# Fitting a nanobody to an Imm33 domain protein

How does a binder hold a surface where greasy side chains, charged groups and polar backbone lie side by side? It has to cover the hydrophobic parts while compensating any polar group it takes out of water. That was the problem posed by our target, a bacterial Imm33 domain-containing immunity protein.

The target sequence: MNKKEPIEFIEKAGACIVSKNIINETGKLKWILREQSIDAVDNGWRFFSEIDDDDYINNPDNLVVCDFNTVANIEPAILGIYELPIGSDLQLVSENGKIRFVDNLTGKEV

The starting nanobody: EVKLVESGGGLVQPGGSLRLSCAASGFTFEFNAMAWYRQTPGKQRDLVADILSEDPTYYGDSVKGRFTISRDNTKNTVYLQMNSLKPEDTAVYYCTALVVRADSPGLFEKSWGQGTQVTVSS

The predicted pose of the binder on its target:
Amino acid sequence: MNKKEPIEFIEKAGACIVSKNIINETGKLKWILREQSIDAVDNGWRFFSEIDDDDYINNPDNLVVCDFNTVANIEPAILGIYELPIGSDLQLVSENGKIRFVDNLTGKEV
Amino acid sequence: EVKLVESGGGLVQPGGSLRLSCAASGFTFEFNAMAWYRQTPGKQRDLVADILSEDPTYYGDSVKGRFTISRDNTKNTVYLQMNSLKPEDTAVYYCTALVVRADSPGLFEKSWGQGTQVTVSS
């Protein structure tokens, strides 16, 4: 099979902004934000990799607009945070093969 | 500067087909979202279809199954194939881009073309 069909985990999940390093799998998902959107297609989620520095993320050519499900096919753990509110500011932590999300404002697991 | 130029509109009989094109420049085309809207006089612009960097994600209920959005990243062009056209499809069709802002990459900016007229006349 030359091409696998990606899984649609959430119907009409919405669009998000994602680092190319995540899409190309050259860096792992690390930083997660949910921003206020200006368009109904945009669900507000923003995904950045552990290797992205400020200069990288401030260049829009390094970012991709894609379906939330596209990111979920790469890192299914984000399905657990989908409903979190606008203003969410999280980091992904992997310990002993277990993935969890930590709220950057409180330092507590969500 | 984002520039969007629509073409391919015209007069067609009910049941006919048209293919709209939108040539884009001024941004990295393949990484941003594109859409088609339409507007009839005195009404708000309605979303017809949109396509993200990889896949189509939306069709309006009245066009689902008849219209297909696609993109050719080598030509920086988005298309709307319109089949089984009805008089109700008569409108000005606008190409749009939802582009990551250069000064705030967590935010979007929306740009519009000038529009192309589609008339379906019985």

Every structure and binding outcome here was predicted by computer, and none was measured. Each mutant was compared with the baseline, the best design up to that point.

## The CDR loops against the target's backbone

We began in the binder's CDR2 with S53→A. The serine had hydrogen-bonded to the backbone of target V65. Compared with the baseline, this mutant showed a large gain in predicted affinity. Alanine bonded to V65 through its own backbone and rested against target C66, while binder Y37 and D50 reached target D39 and V41, respectively. The smaller side chain probably let the backbones pair directly. This became the baseline.

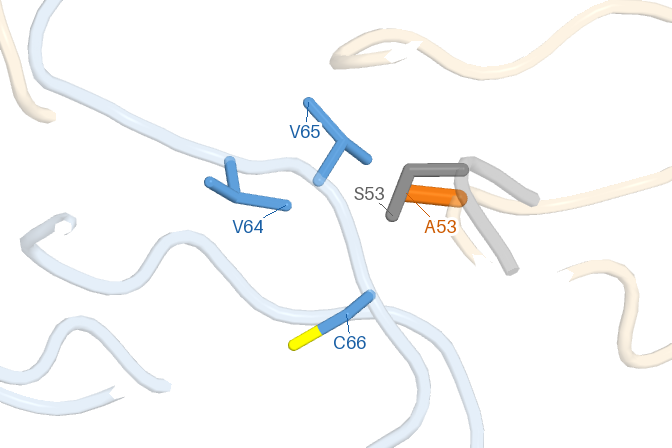
S53→A beside target V64, V65 and C66, with the old side chain gray, the new one orange and target residues blue. Only one of the repeated predictions is pictured each time, with dashes for its possible hydrogen bonds; the description keeps to bonds found in a majority of the models.

Next came D103→N in CDR3, where aspartate had shared a backbone hydrogen bond with target N58. The computed verdict was a large loss. No reliable binding pose emerged. Asparagine could offer the same backbone bond, so that contact did not explain the result.

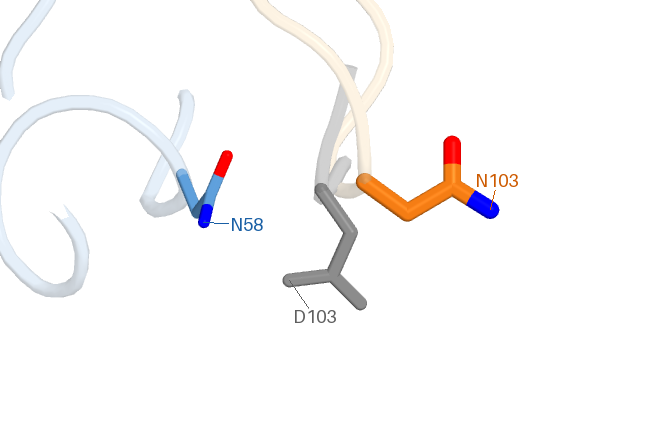
D103→N beside target N58.

F31→Y and G106→Q came together. In CDR1, F31 had touched target K20 and V64 and paired backbones with V65; in CDR3, the G106 backbone had bonded to target R46. This mutant fell far short of the baseline in predicted binding. Both backbone bonds survived and tyrosine added a bond to K20, but CDR2 lost contacts with target G14 and V41. The pair alone could not show which mutation was responsible.

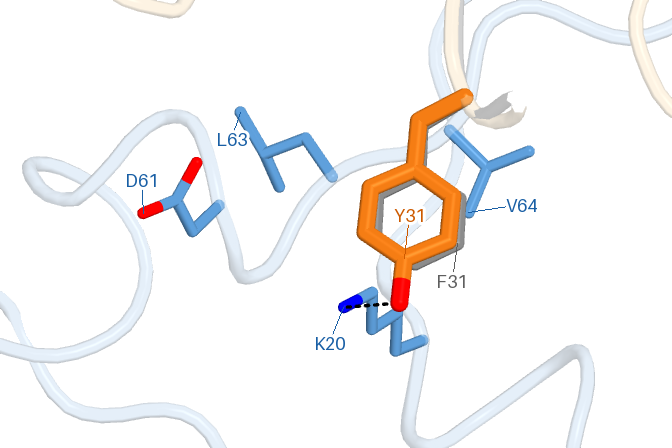
F31→Y among target K20, D61, L63 and V64.

Another mutant combined E54→D and P105→S. Binder E54 had only grazed target I23 and T70, while P105 had lain against target F48 and I57. With both mutations, the binder was predicted to hold much less tightly. D54 engaged target C66, D67 and T70, but S105 found no lasting partner, and CDR3 lost its bonds to target N58 and R46. That loop may have loosened.

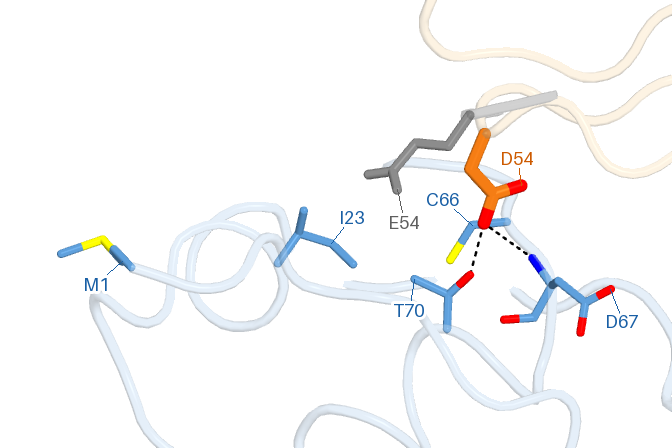
E54→D with target M1, I23, C66, D67 and T70.

## CDR2 and the surface around target D67

L52→I altered a leucine that had nestled against target A15, C66 and D67. It greatly hindered modelled binding, leaving no trustworthy pose. Isoleucine is similarly greasy but branches closer to the backbone, so shape probably mattered here.

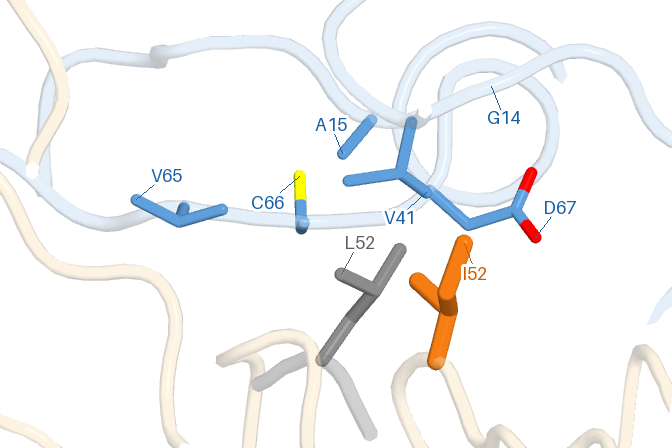
L52→I among target G14, A15, V41, V65, C66 and D67.

L52→N replaced the same leucine, alongside T28→H at a threonine that had hydrogen-bonded to target D61. There was reason to expect much weaker binding. The binder again could not be placed with confidence. Losing leucine's fit was a plausible cause, though the histidine could have contributed.

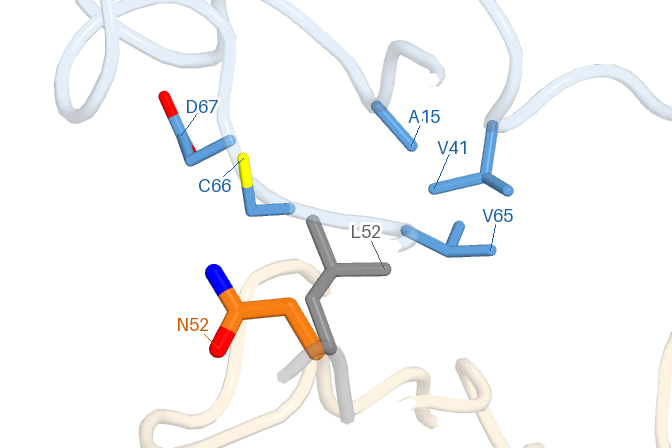
L52→N, overlaid on the baseline pose, with target A15, V41, V65, C66 and D67.

Y58→Q changed a tyrosine that had covered target K12, G14 and V41 and hydrogen-bonded to D67 and the G14 backbone. Relative to the baseline, predicted affinity fell. Glutamine only brushed K12 and V41, presumably lacking the ring's breadth and reach.

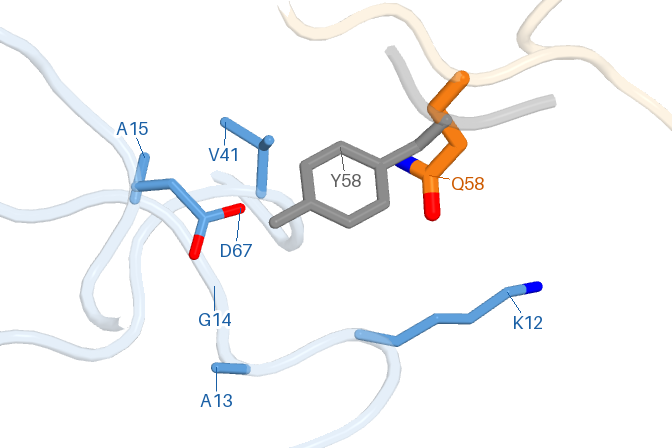
Y58→Q with target K12, A13, G14, A15, V41 and D67.

## Around target T70, K20 and P60

E54→S and D103→P paired the glutamate that had skimmed target I23 and T70 with the aspartate that had bonded to target N58. The prediction came back as a large loss, with no dependable pose. Proline restricts the backbone and lacks an amide hydrogen. Since asparagine had also fared badly there, aspartate itself may have supported the loop, although serine's share remained unknown.

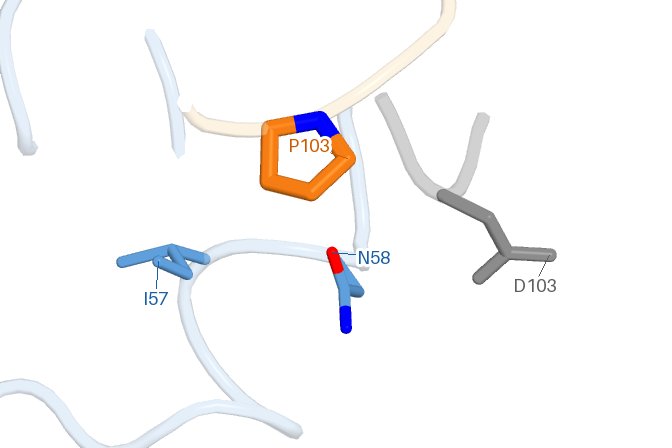
D103→P, overlaid on the baseline pose, with target I57 and N58.

E54→D was then tried alone, shortening that lightly engaged glutamate. It roughly matched the baseline in predicted binding and was not kept. Aspartate touched target C66 and hydrogen-bonded to T70 and the D67 backbone, perhaps offset by binder P105 leaving target F48. This implicated P105→S in the earlier pair's loss.

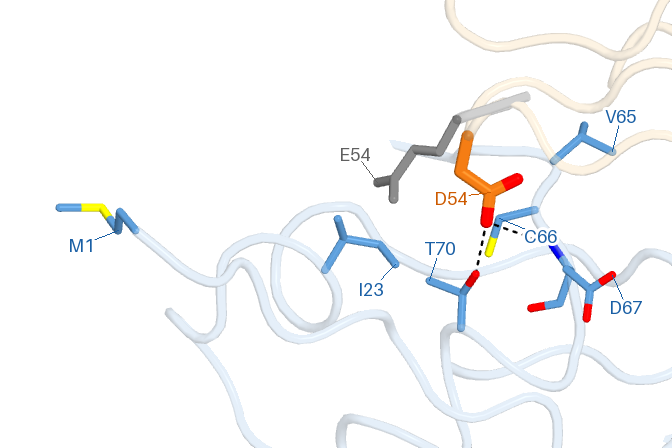
E54→D with target M1, I23, V65, C66, D67 and T70.

F31→Y also ran alone, at the ring that had lain against target K20 and V64. In the model, this binder appeared to hold about as tightly, and the baseline stood. Tyrosine added a hydrogen bond to K20 and contact with target D61, perhaps worth little against competing water. That pointed to G106→Q as the earlier liability, possibly because the loop needed glycine's flexibility.

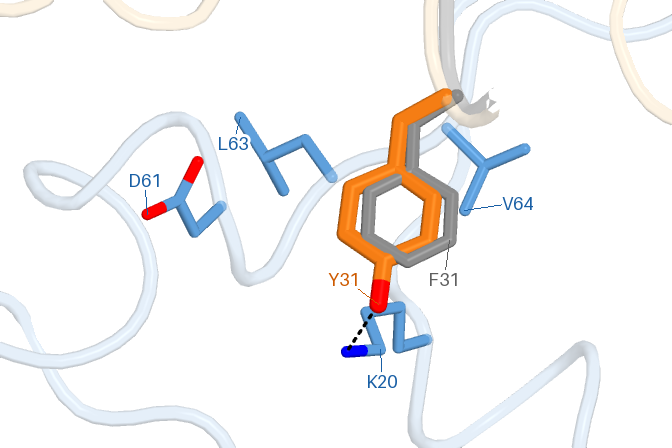
F31→Y beside target K20, D61, L63 and V64.

V100→R changed a CDR3 valine that had sat against target I17 and P60. It severely hindered predicted binding. No convincing pose remained, probably because a long, charged side chain did not suit this hydrophobic patch.

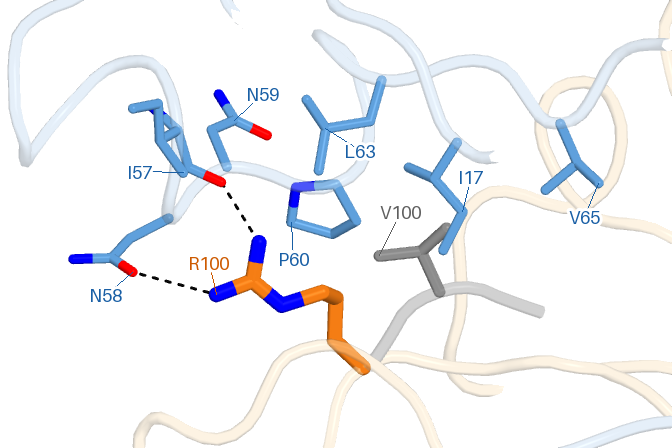
V100→R with target I17, I57, N58, N59, P60, L63 and V65.

F31→Y returned beside target K20, now with P56→V at a CDR2 proline that had touched target D67. This time there was reason to expect stronger binding, and both mutations entered the baseline. Y31 bonded to K20, V56 still touched D67, and the backbone of binder Y59 gained a bond to target K12. Because tyrosine alone had been neutral, valine likely made the difference, alone or with it, perhaps by relaxing CDR2.

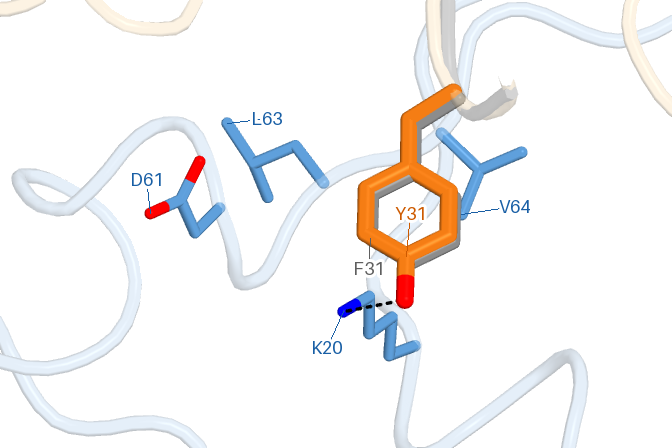
F31→Y with target K20, D61, L63 and V64.

## The patch at target I17 and the polar contacts

F108→Y added a hydroxyl to a CDR3 ring that had packed among target I17, I38, D42 and V65. Against the new baseline, predicted affinity dropped sharply. The ring kept those neighbours, but binder L98 lost target I38, and binder Y59 lost its bond to target K12, which gained a salt bridge with binder D61. Burying the hydroxyl may have been costly.

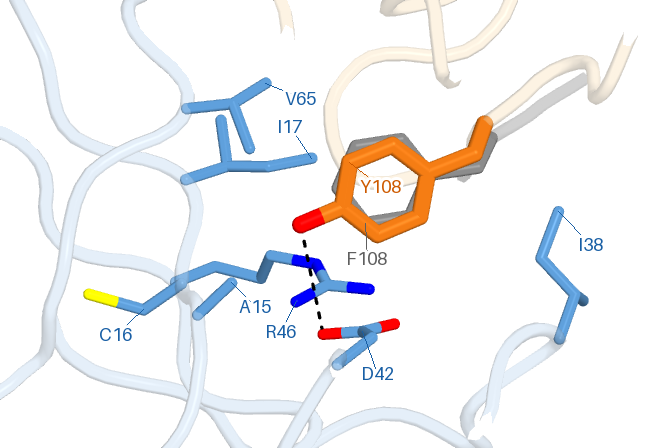
F108→Y among target A15, C16, I17, I38, D42, R46 and V65.

Y31→D came with L107→I. The tyrosine had bonded to target K20, and the leucine had scarcely reached target I17 and E35. The computed verdict was neutral, and neither was kept. D31 formed a salt bridge with K20 and retained the backbone bond to target V65, while I107 stayed peripheral. That backbone pairing may have mattered more than the ring.

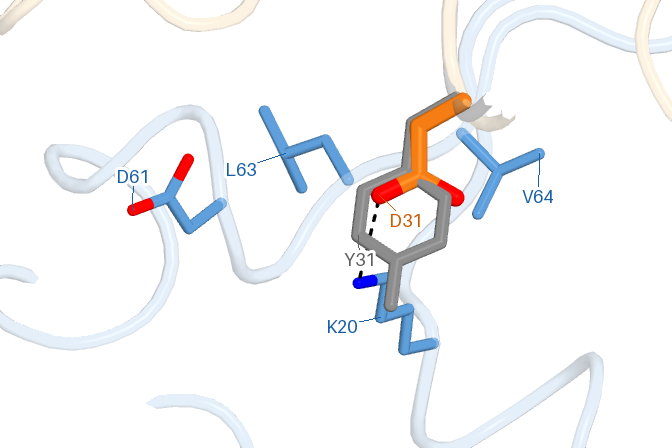
Y31→D beside target K20, D61, L63 and V64.

E54→D was revisited on this baseline, where the glutamate had no persistent target contact. The mutant outperformed the baseline in predicted binding and replaced it. Aspartate again touched target C66 and bonded to T70 and the D67 backbone. Those same contacts had brought no gain before, so the benefit apparently depended on context, possibly the nearby binder V56.

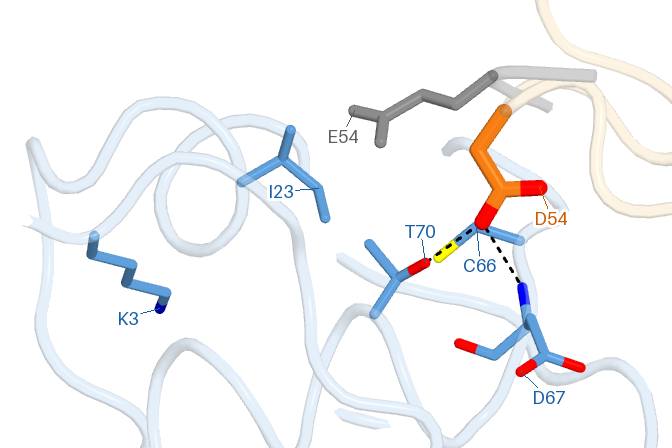
E54→D with target K3, I23, C66, D67 and T70.

D54→N altered that aspartate, together with D50→V at a residue that had touched target V41 and sat near the like charge of target D39. With the pair, the binder was predicted to hold far less tightly. V50 still met V41, but N54 only grazed target T70, and CDR3 lost contacts with target N58 and F48. Lost hydrogen bonds may have outweighed any relief of repulsion, though neither mutation was isolated.

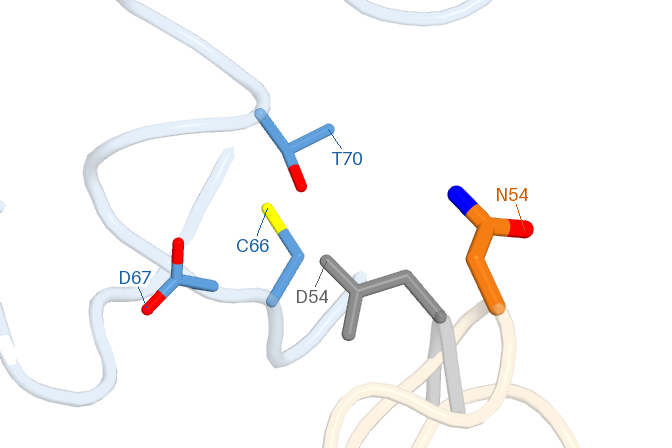
D54→N beside target C66, D67 and T70.

## The whole interface

The best design carried F31→Y, S53→A, E54→D and P56→V. It ranked far above the start in predicted binding, with a confidently modelled interface.

Its sequence: EVKLVESGGGLVQPGGSLRLSCAASGFTFEYNAMAWYRQTPGKQRDLVADILADDVTYYGDSVKGRFTISRDNTKNTVYLQMNSLKPEDTAVYYCTALVVRADSPGLFEKSWGQGTQVTVSS

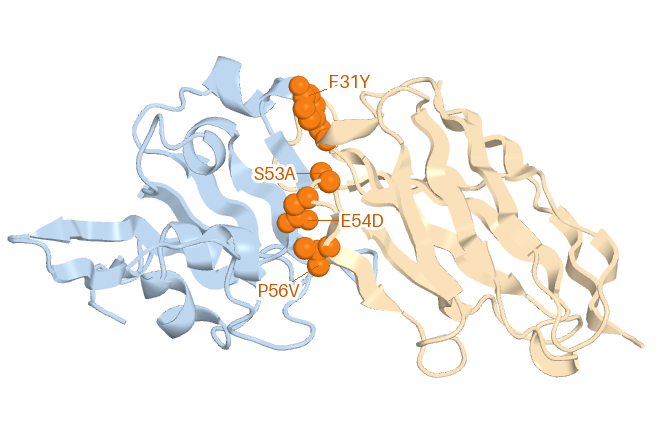
The final complex, with the target pale blue, the binder pale orange and side chains that differ from the start as orange spheres.

So what did this target want? The predictions favored backbone pairing with target V65 from binder positions 31 and 53, with a small alanine at 53 and latitude at 31. Around target D67, they favored a CDR2 with leucine at 52, tyrosine at 58, valine at 56 and, in that setting, aspartate at 54.

In CDR3, they favored hydrophobic V100 and F108 over target I17, P105 against target F48 and I57, and D103 and G106 offering backbone bonds to target N58 and R46. The things to avoid were added charge or polarity at the hydrophobic contacts, altered branching at binder position 52, and replacement of the residues that seemed to shape CDR3.